Target, Immunity protein 53 from Paenibacillus (possibly one domain of it): MGTDIHCFVEQKMYRYAGLDDTGIWISIDKWTKSSWAILYSERNEEAPWVVEREDMIFKDRNYNLFAILANIRNSDQMPFISEPRGLPDDVSPEIRLQMKYGDYHSTTWFTAKELLEYNWDQVFEFEDETMDGKVFIDTVNYMECSRAFLDVVKRLVARENPSNMRLIITFDS

Starting design, a 67-residue minibinder: MTEKEKEVVKEVYERAFDILEEMVEHRDSVYEFFYKHLGSPEDPPDLWWEIKEDLIKMQKDLEKLLE

Here is the predicted structure of the unmutated complex.
Amino acid sequence: MGTDIHCFVEQKMYRYAGLDDTGIWISIDKWTKSSWAILYSERNEEAPWVVEREDMIFKDRNYNLFAILANIRNSDQMPFISEPRGLPDDVSPEIRLQMKYGDYHSTTWFTAKELLEYNWDQVFEFEDETMDGKVFIDTVNYMECSRAFLDVVKRLVARENPSNMRLIITFDS
Amino acid sequence: MTEKEKEVVKEVYERAFDILEEMVEHRDSVYEFFYKHLGSPEDPPDLWWEIKEDLIKMQKDLEKLLE
Repeated sequence: MGTDIHCFVEQKMYRYAGLDDTGIWISIDKWTKSSWAILYSERNEEAPWVVEREDMIFKDRNYNLFAILANIRNSDQMPFISEPRGLPDDVSPEIRLQMKYGDYHSTTWFTAKELLEYNWDQVFEFEDETMDGKVFIDTVNYMECSRAFLDVVKRLVARENPSNMRLIITFDS
Repeated sequence: MTEKEKEVVKEVYERAFDILEEMVEHRDSVYEFFYKHLGSPEDPPDLWWEIKEDLIKMQKDLEKLLE
């Protein structure tokens, strides 16, 4: 069984004057009524709204990326951005409700600014062995494992202040 | 755009924000009420989502107009 990443996106909206602490985080994902929740509503086992797979901003099984983002399956102890931060207190209601019903773990969040400012030019080196016991140096190139993810982040903020875009990131098993 | 026109646009922007803020604050309560009492899994609260998307787009367009 593999682990999948789930990314949700919020945009911070402000009153016109741009005053501190006047902003609210709003989910900008496309939420649709779950056909599964419609069929099994009496069981109360599924979230009533979902972001369908074709509407997800990012989906991949990239364990090096997961390790770098949140120390997920990071047995080689690669440098990472942070331990999972949990769900922010001011998260949008759609995402809060989704986390209630999902079988998720290691929930975290980052602003797009944080993600774009992280040093993705790193190369992590580690010792590995061939099947016949020869030791060699292998590497993880952070940009190579993150390029698709960072391209999504860049598109999200093409017209926006990166500090006003936030990704809520969680994992399933 | 005149100063008077800018003031009207700012007021519309603030009204749109007020509505958006109330939708975020009361969404779970209103949606659970709608789902529980209307009793139809096929009656979409999609109107709620569509209104939210329209408000966000309107505020962004108004911001561009005020630049």

The target site included strand residues Q11 to Y14, I24, I26 and S27, flanked by loops carrying R15 to A17, I28 to K33, N44, E45, W49, R159 and E160. Helices contributed I38, P93, E94 and L97. The surface thus mixed hydrophobic side chains with charges of both signs.

All structures and outcomes here were computed, with each design judged at its predicted interface, and none was measured. Each variant was built on and compared with the incumbent, the best design up to that point. The first incumbent was the two-helix starting design, which could not be placed reliably on the target. Substitutions always refer to the binder.

## Variant 1: positions 27 and 43

With R to V at position 27 in the first helix and D to E at position 43 in the second, computed binding went down. One substitution removed a positive charge and the other lengthened an acidic side chain. Neither design had a dependable pose, so no contact could explain the decline.

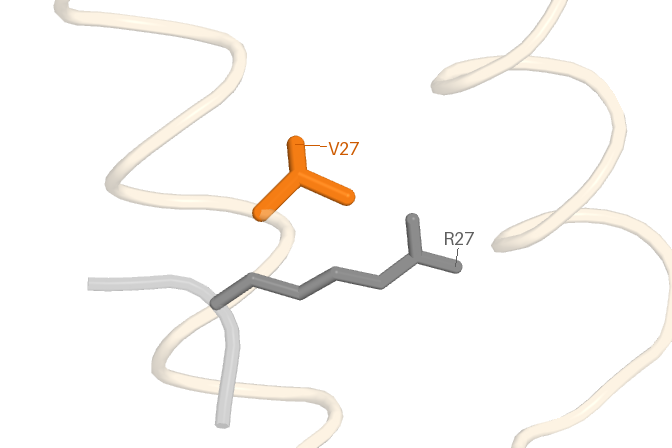
R to V at position 27, with the incumbent laid onto the variant's pose and no target residue near enough to draw; close-ups show old side chains in gray, new ones in orange and target residues in blue. Each close-up shows one of several predicted models, with close polar atoms joined by dashes; some don't hold up in repeat predictions, and the text doesn't count them.

## Variant 2: position 14

E to F at position 14 was predicted to be harmful. This lone substitution put an aromatic ring in place of an acid on the first helix. Losing the charge or adding bulk may have been the cost, but the pose remained too uncertain to tell.

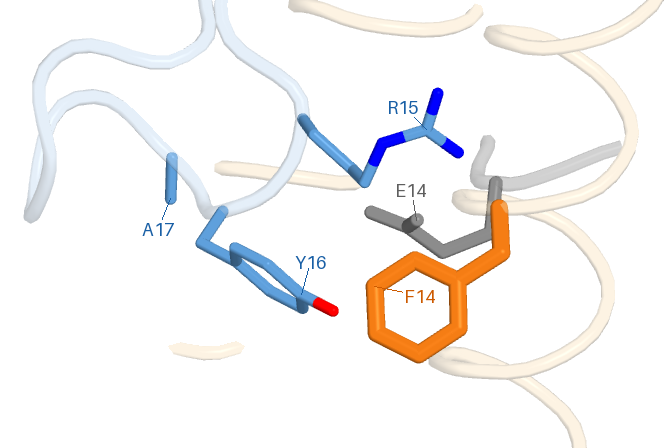
E to F at position 14, with target R15, Y16 and A17.

## Variant 3: positions 27 and 42

R to I at position 27 and E to A at position 42 weakened the modelled interaction. Each helix lost a charge, and the binder still had no settled position. As in variant 1, a branched hydrophobic residue at 27 accompanied a decline, though never in isolation.

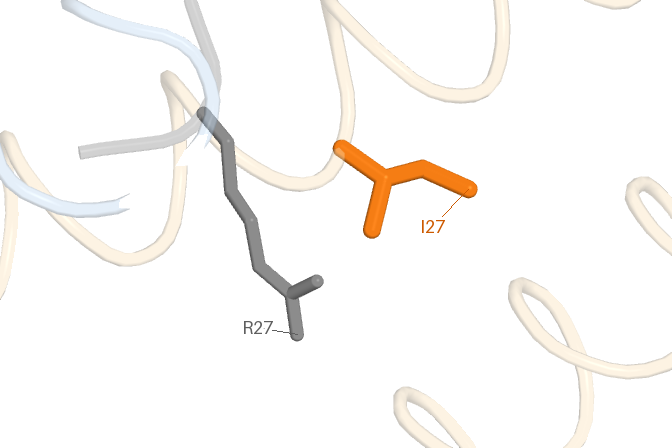
R to I at position 27, with the incumbent laid onto the variant's pose and no target residue within drawing range.

## Variant 4: positions 17 and 18

F to Y at position 17, together with D to H at position 18, lowered computed binding. These first-helix neighbours gained a hydroxyl and lost a negative charge, respectively. No trustworthy contacts were available to separate their effects.

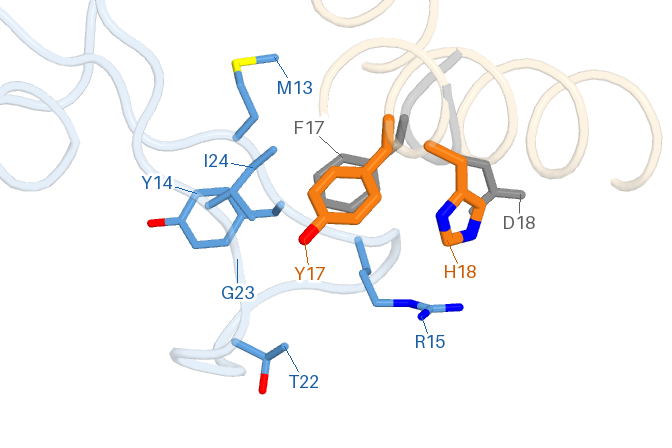
F to Y at position 17 and D to H at position 18, with target M13 to R15 and T22 to I24.

## Variant 5: positions 14, 17 and 42

The combination of E to A at position 14, F to Y at position 17 and E to N at position 42 was predicted to be harmless but brought no gain, and it was not kept. Placement stayed uncertain. Tyrosine at 17 was apparently tolerable in this setting, although opposing effects could have cancelled.

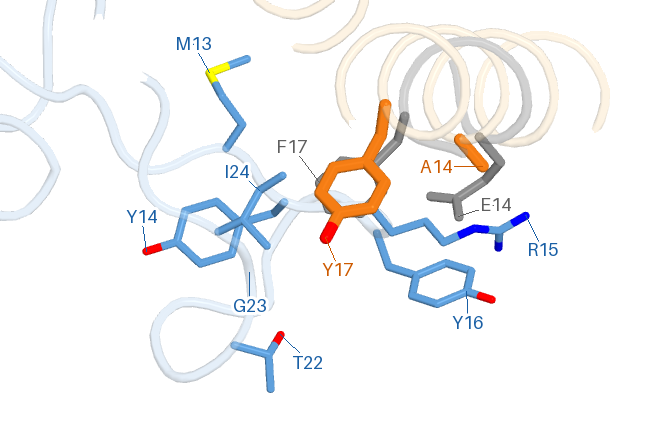
F to Y at position 17 and E to A at position 14, with target M13 to Y16 and T22 to I24.

## Variant 6: positions 17 and 66

After F to I at position 17 and L to G at position 66, the modelled interaction was weaker. Isoleucine lacks the flat face of a ring, and glycine tends to loosen a helix, here the end of the second. Either could have mattered, but there was no reliable pose to check.

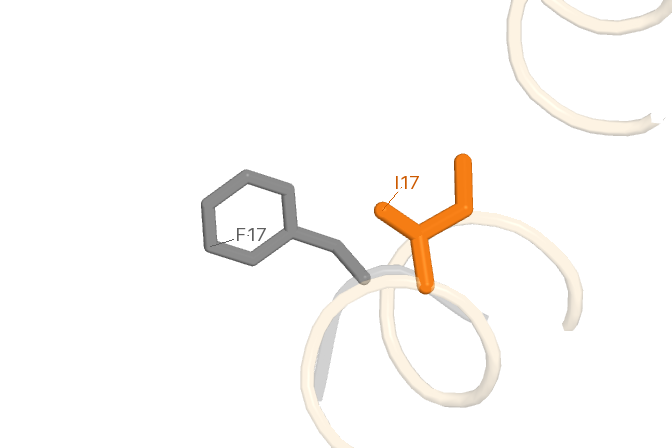
F to I at position 17, with the incumbent laid onto the variant's pose and no target residue close enough to show.

## Variant 7: positions 14, 17 and 27

E to R at position 14, F to L at position 17 and R to Y at position 27 were together predicted to be harmful. They reversed one charge, removed a ring and exchanged another charge for an aromatic group, all along the first helix. The binder again lacked a clear placement.

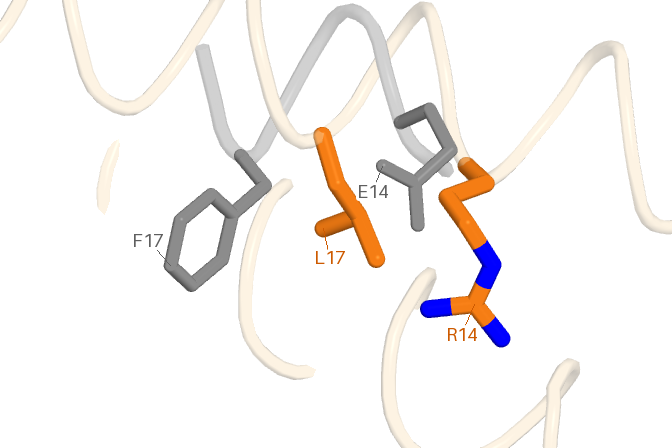
F to L at position 17 and E to R at position 14, with the incumbent laid onto the variant's pose and no target residue near enough to appear.

## Variant 8: positions 10 and 14

K to M at position 10 with E to Y at position 14 sent computed binding down. Making these adjacent helical turns more hydrophobic did not settle the pose. The result echoed variant 2, suggesting that an aromatic residue suited position 14 poorly.

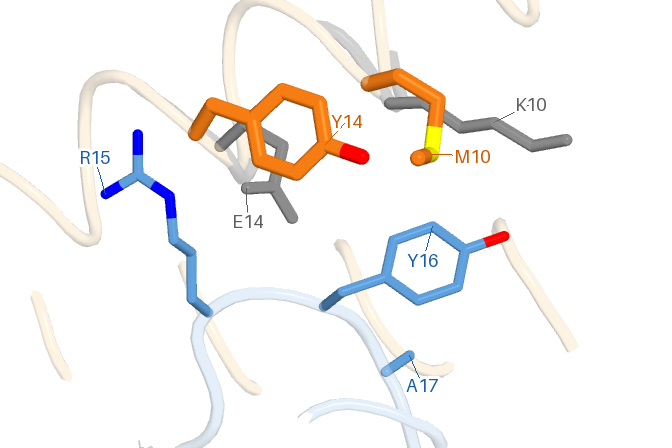
E to Y at position 14 and K to M at position 10, with target R15, Y16 and A17.

## Variant 9: positions 17 and 24

F to E at position 17 and V to L at position 24 gave a weaker modelled interaction. The first helix traded a hydrophobic ring for a charge and gained bulk two turns later. Contacts remained undefined, and the starting design stayed the incumbent.

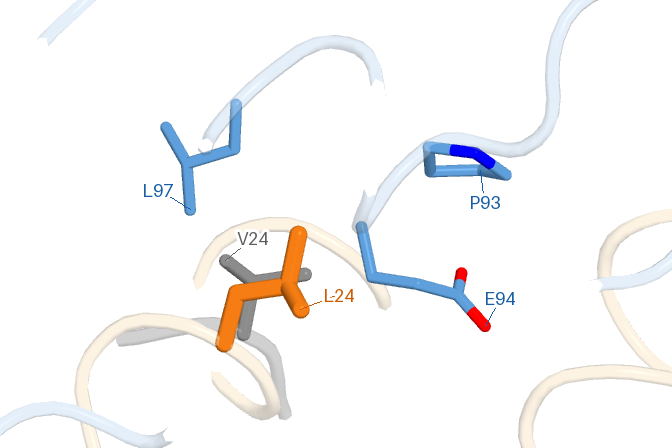
V to L at position 24, with the incumbent laid onto the variant's pose, and target P93, E94 and L97.

## Variant 10: positions 10 and 45

With K to I at position 10 and P to N at position 45, computed binding rose sharply, and the variant became the incumbent. A well-defined pose appeared for the first time. Binder I10 lay against target Y16, while binder N45, early in the second helix, rested on target T32 and K33 and hydrogen-bonded to the K33 backbone.

Isoleucine offers a nonpolar surface to a tyrosine ring, and asparagine can donate hydrogen bonds where proline cannot. The pair may have anchored the binder at separate points, but neither substitution was tested alone.

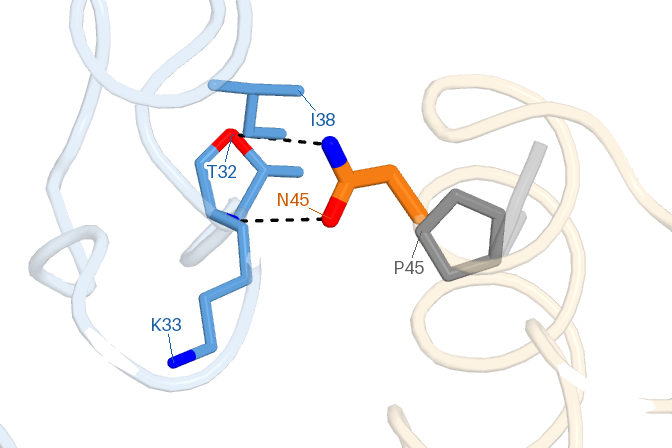
P to N at position 45, with the previous incumbent laid onto the variant's pose, and target T32, K33 and I38.

## Variant 11: positions 27 and 56

R to I at position 27 and I to R at position 56 made the modelled interaction much weaker. In the incumbent, binder R27 had lain against target W49 and E94, and binder I56, on the second helix, against target I26. The variant lost its defined pose altogether.

Arginine suits an aromatic ring beside an acid, whereas isoleucine suits a nonpolar strand surface. The exchange plausibly mismatched both spots, though the share of each was unknown.

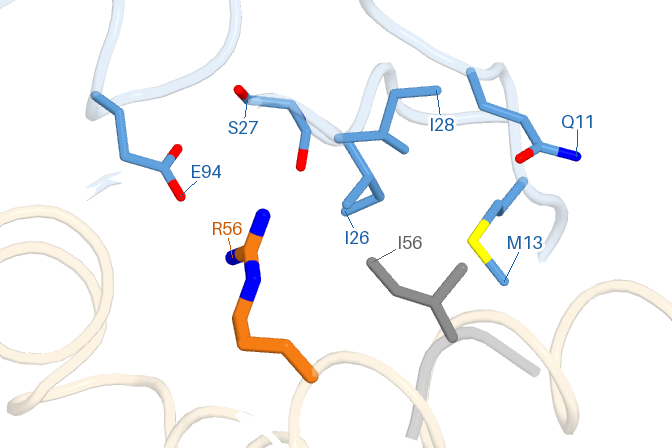
I to R at position 56, with the variant laid onto the incumbent's pose, and target Q11, M13, I26 to I28 and E94.

## Variant 12: position 60

K to M at position 60 was predicted to be helpful and was carried forward. On the second helix, binder K60 had packed against and hydrogen-bonded to target Q11 and formed a salt bridge with target E160. Methionine only grazed target Q11, R159 and E160, so the local contacts did not explain the gain. Removing a positive charge near target R159 may have helped.

Elsewhere, binder Y13 met target A17 and binder D46 paired with target K30. Binder E14 came to rest on target Y16 but lost its hydrogen bond to that backbone and its salt bridge with target R15. Binder I10 also left target Y16, suggesting that this contact was dispensable.

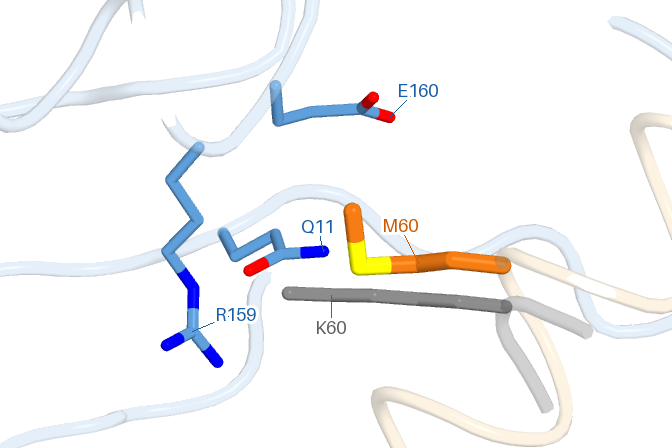
K to M at position 60, with target Q11, R159 and E160.

## Variant 13: positions 31, 45 and 48

Y to E at position 31, N to L at position 45 and W to F at position 48 lowered computed binding, and the incumbent stood. Binder Y31 had spanned target K33 and W49, but glutamate reached only the latter. Binder L45 touched target T32, K33 and W49, yet lost the hydrogen bond to the K33 backbone. Binder F48 failed to hold the contact with target W49 that tryptophan had made.

The salt bridge from binder D28 to target K33 also disappeared. New packing by binder L20, E21 and V24 on target M13, I24 and I26 apparently did not offset these losses.

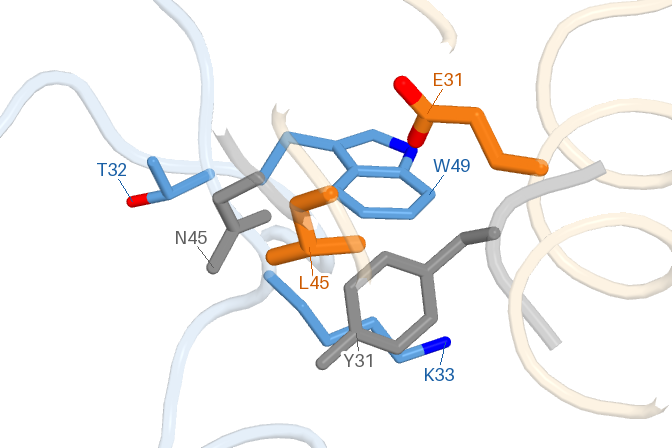
N to L at position 45 and Y to E at position 31, with target T32, K33 and W49.

## Variant 14: positions 21, 57 and 59

The modelled interaction grew stronger with E to V at position 21, K to S at position 57 and Q to Y at position 59, and all three were kept. Binder Y59 preserved the packing of glutamine on target M13 and added a hydrogen bond to the backbone of target Y14. Tyrosine's ring and distant hydroxyl suit that double role, although its contribution was not isolated. Position 57 had no steady contact before or after.

Binder V21 gave up a salt bridge with target R15 and merely brushed target I24 and I26. Binder E14 regained its bridge to that arginine and, with binder Y13, packed against it. Bridges from binder D46 to target K30 and binder E53 to target R159 were lost.

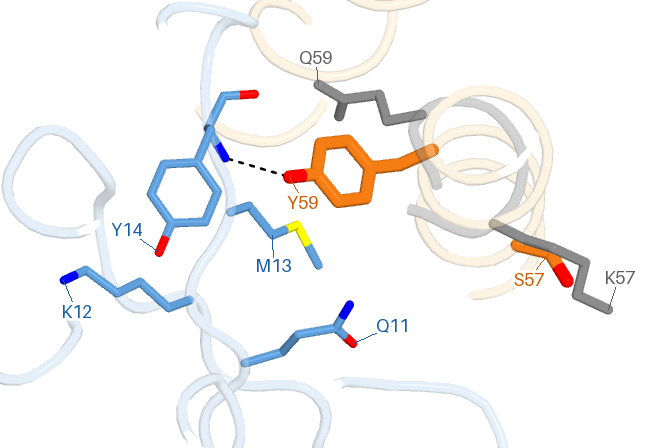
Q to Y at position 59 and K to S at position 57, with target Q11 to Y14.

## Variant 15: positions 17, 24 and 45

F to D at position 17, V to K at position 24 and N to Y at position 45 were predicted to be severely harmful. The variant could no longer be placed with confidence. Binder F17 had covered target M13, Y14, R15 and I24, a patch that a short, charged aspartate would fill poorly. Binder V24 had sat against target E94, and binder N45 had bonded to the target K33 backbone. Disturbing any of these could have caused the drop.

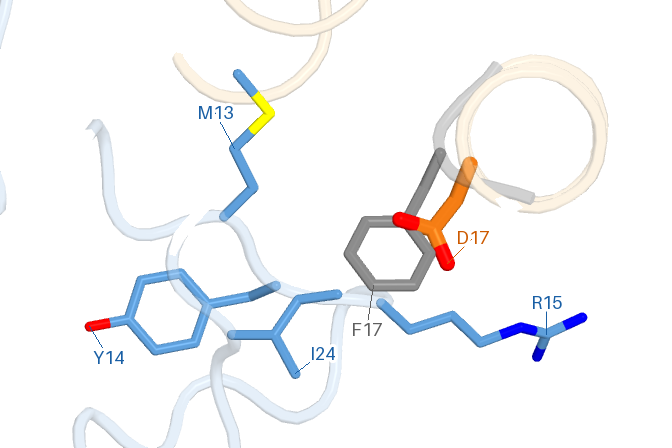
F to D at position 17, with the variant laid onto the incumbent's pose, and target M13, Y14, R15 and I24.

## Variant 16: position 31

Y to W at position 31 left computed binding essentially unchanged and was not adopted. The larger ring kept the contacts with target K33 and W49 and extended to target I38 and N44. The position accepted either aromatic residue, but touching more of the target brought no evident benefit.

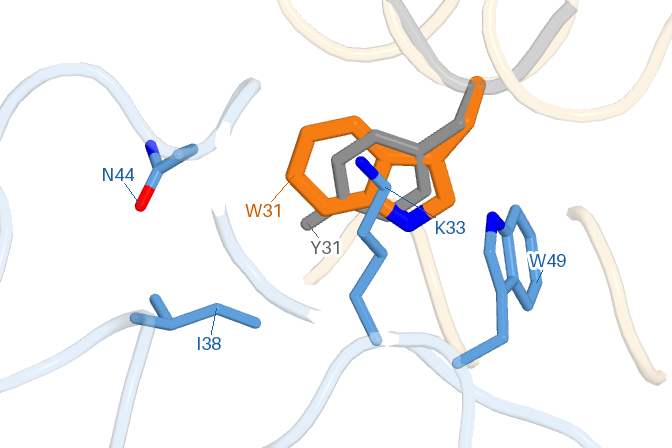
Y to W at position 31, with target K33, I38, N44 and W49.

## Variant 17: positions 48 and 67

W to Y at position 48 and E to Q at position 67 raised computed binding, and both were retained. Binder Y48 stayed against target W49, as tryptophan had, while the terminal residue 67 made no lasting contact in either form. Binder P41 gained packing on target I38, and binder Y13 lost packing on target Y14 and R15. These shifts did not clearly explain the gain, which could also have reflected the removal of a negative charge.

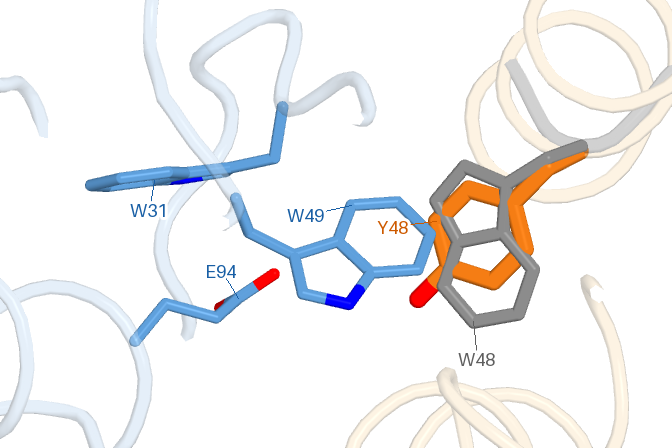
W to Y at position 48, with target W31, W49 and E94.

## The resulting design

Variant 17 was the best overall, combining the substitutions of variants 10, 12, 14 and 17. Its modelled interaction was far stronger than that of the start, and its interface was predicted with confidence.

Final sequence: MTEKEKEVVIEVYERAFDILVEMVEHRDSVYEFFYKHLGSPEDPNDLYWEIKEDLISMYMDLEKLLQ

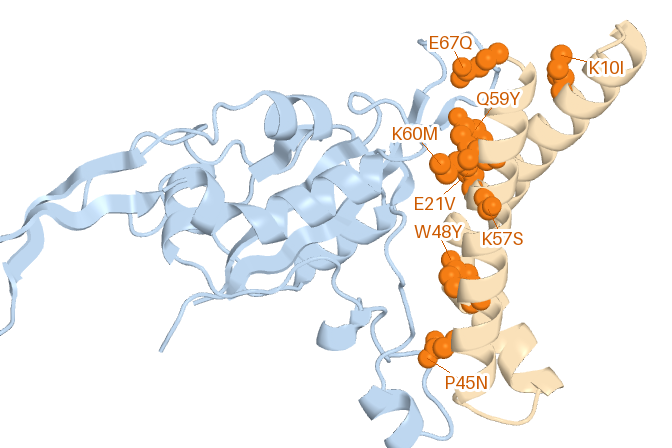
The whole final complex, with the target in pale blue, the binder in pale orange and side chains that differ from the start as orange spheres.

## What the predictions favored

The predictions favored hydrophobic cover for the strand surface around target M13, I24, I26 and neighbouring I28, supplied by binder F17, L20, I56 and Y59. Around target W49, they favored binder R27, an aromatic residue at 31 and tyrosine at 48, while the binder's own W49 lay on target I28 to K30. Polar groups reached the target backbone, with binder N45 bonding to K33, binder K52 to S27, and binder Y13 and Y59 to Y14.

Complementary charges completed the interface. Binder E14 and D18 paired with target R15, binder D28 with target K33, binder K52 with target E94 and binder D61 with target R159. Methionine was preferred to lysine at binder position 60, so a salt bridge was not always worth keeping. Binder E32 and E63 remained near the like charges of target E45 and E160, and no alternatives were tried there.

The predictions argued against charged residues at binder positions 17 and 56, aromatic residues at 14, loss of arginine at 27 and bulky replacements for asparagine at 45. Most of these cautions rested on combined substitutions, some in designs without a reliable pose, and so remained inferences.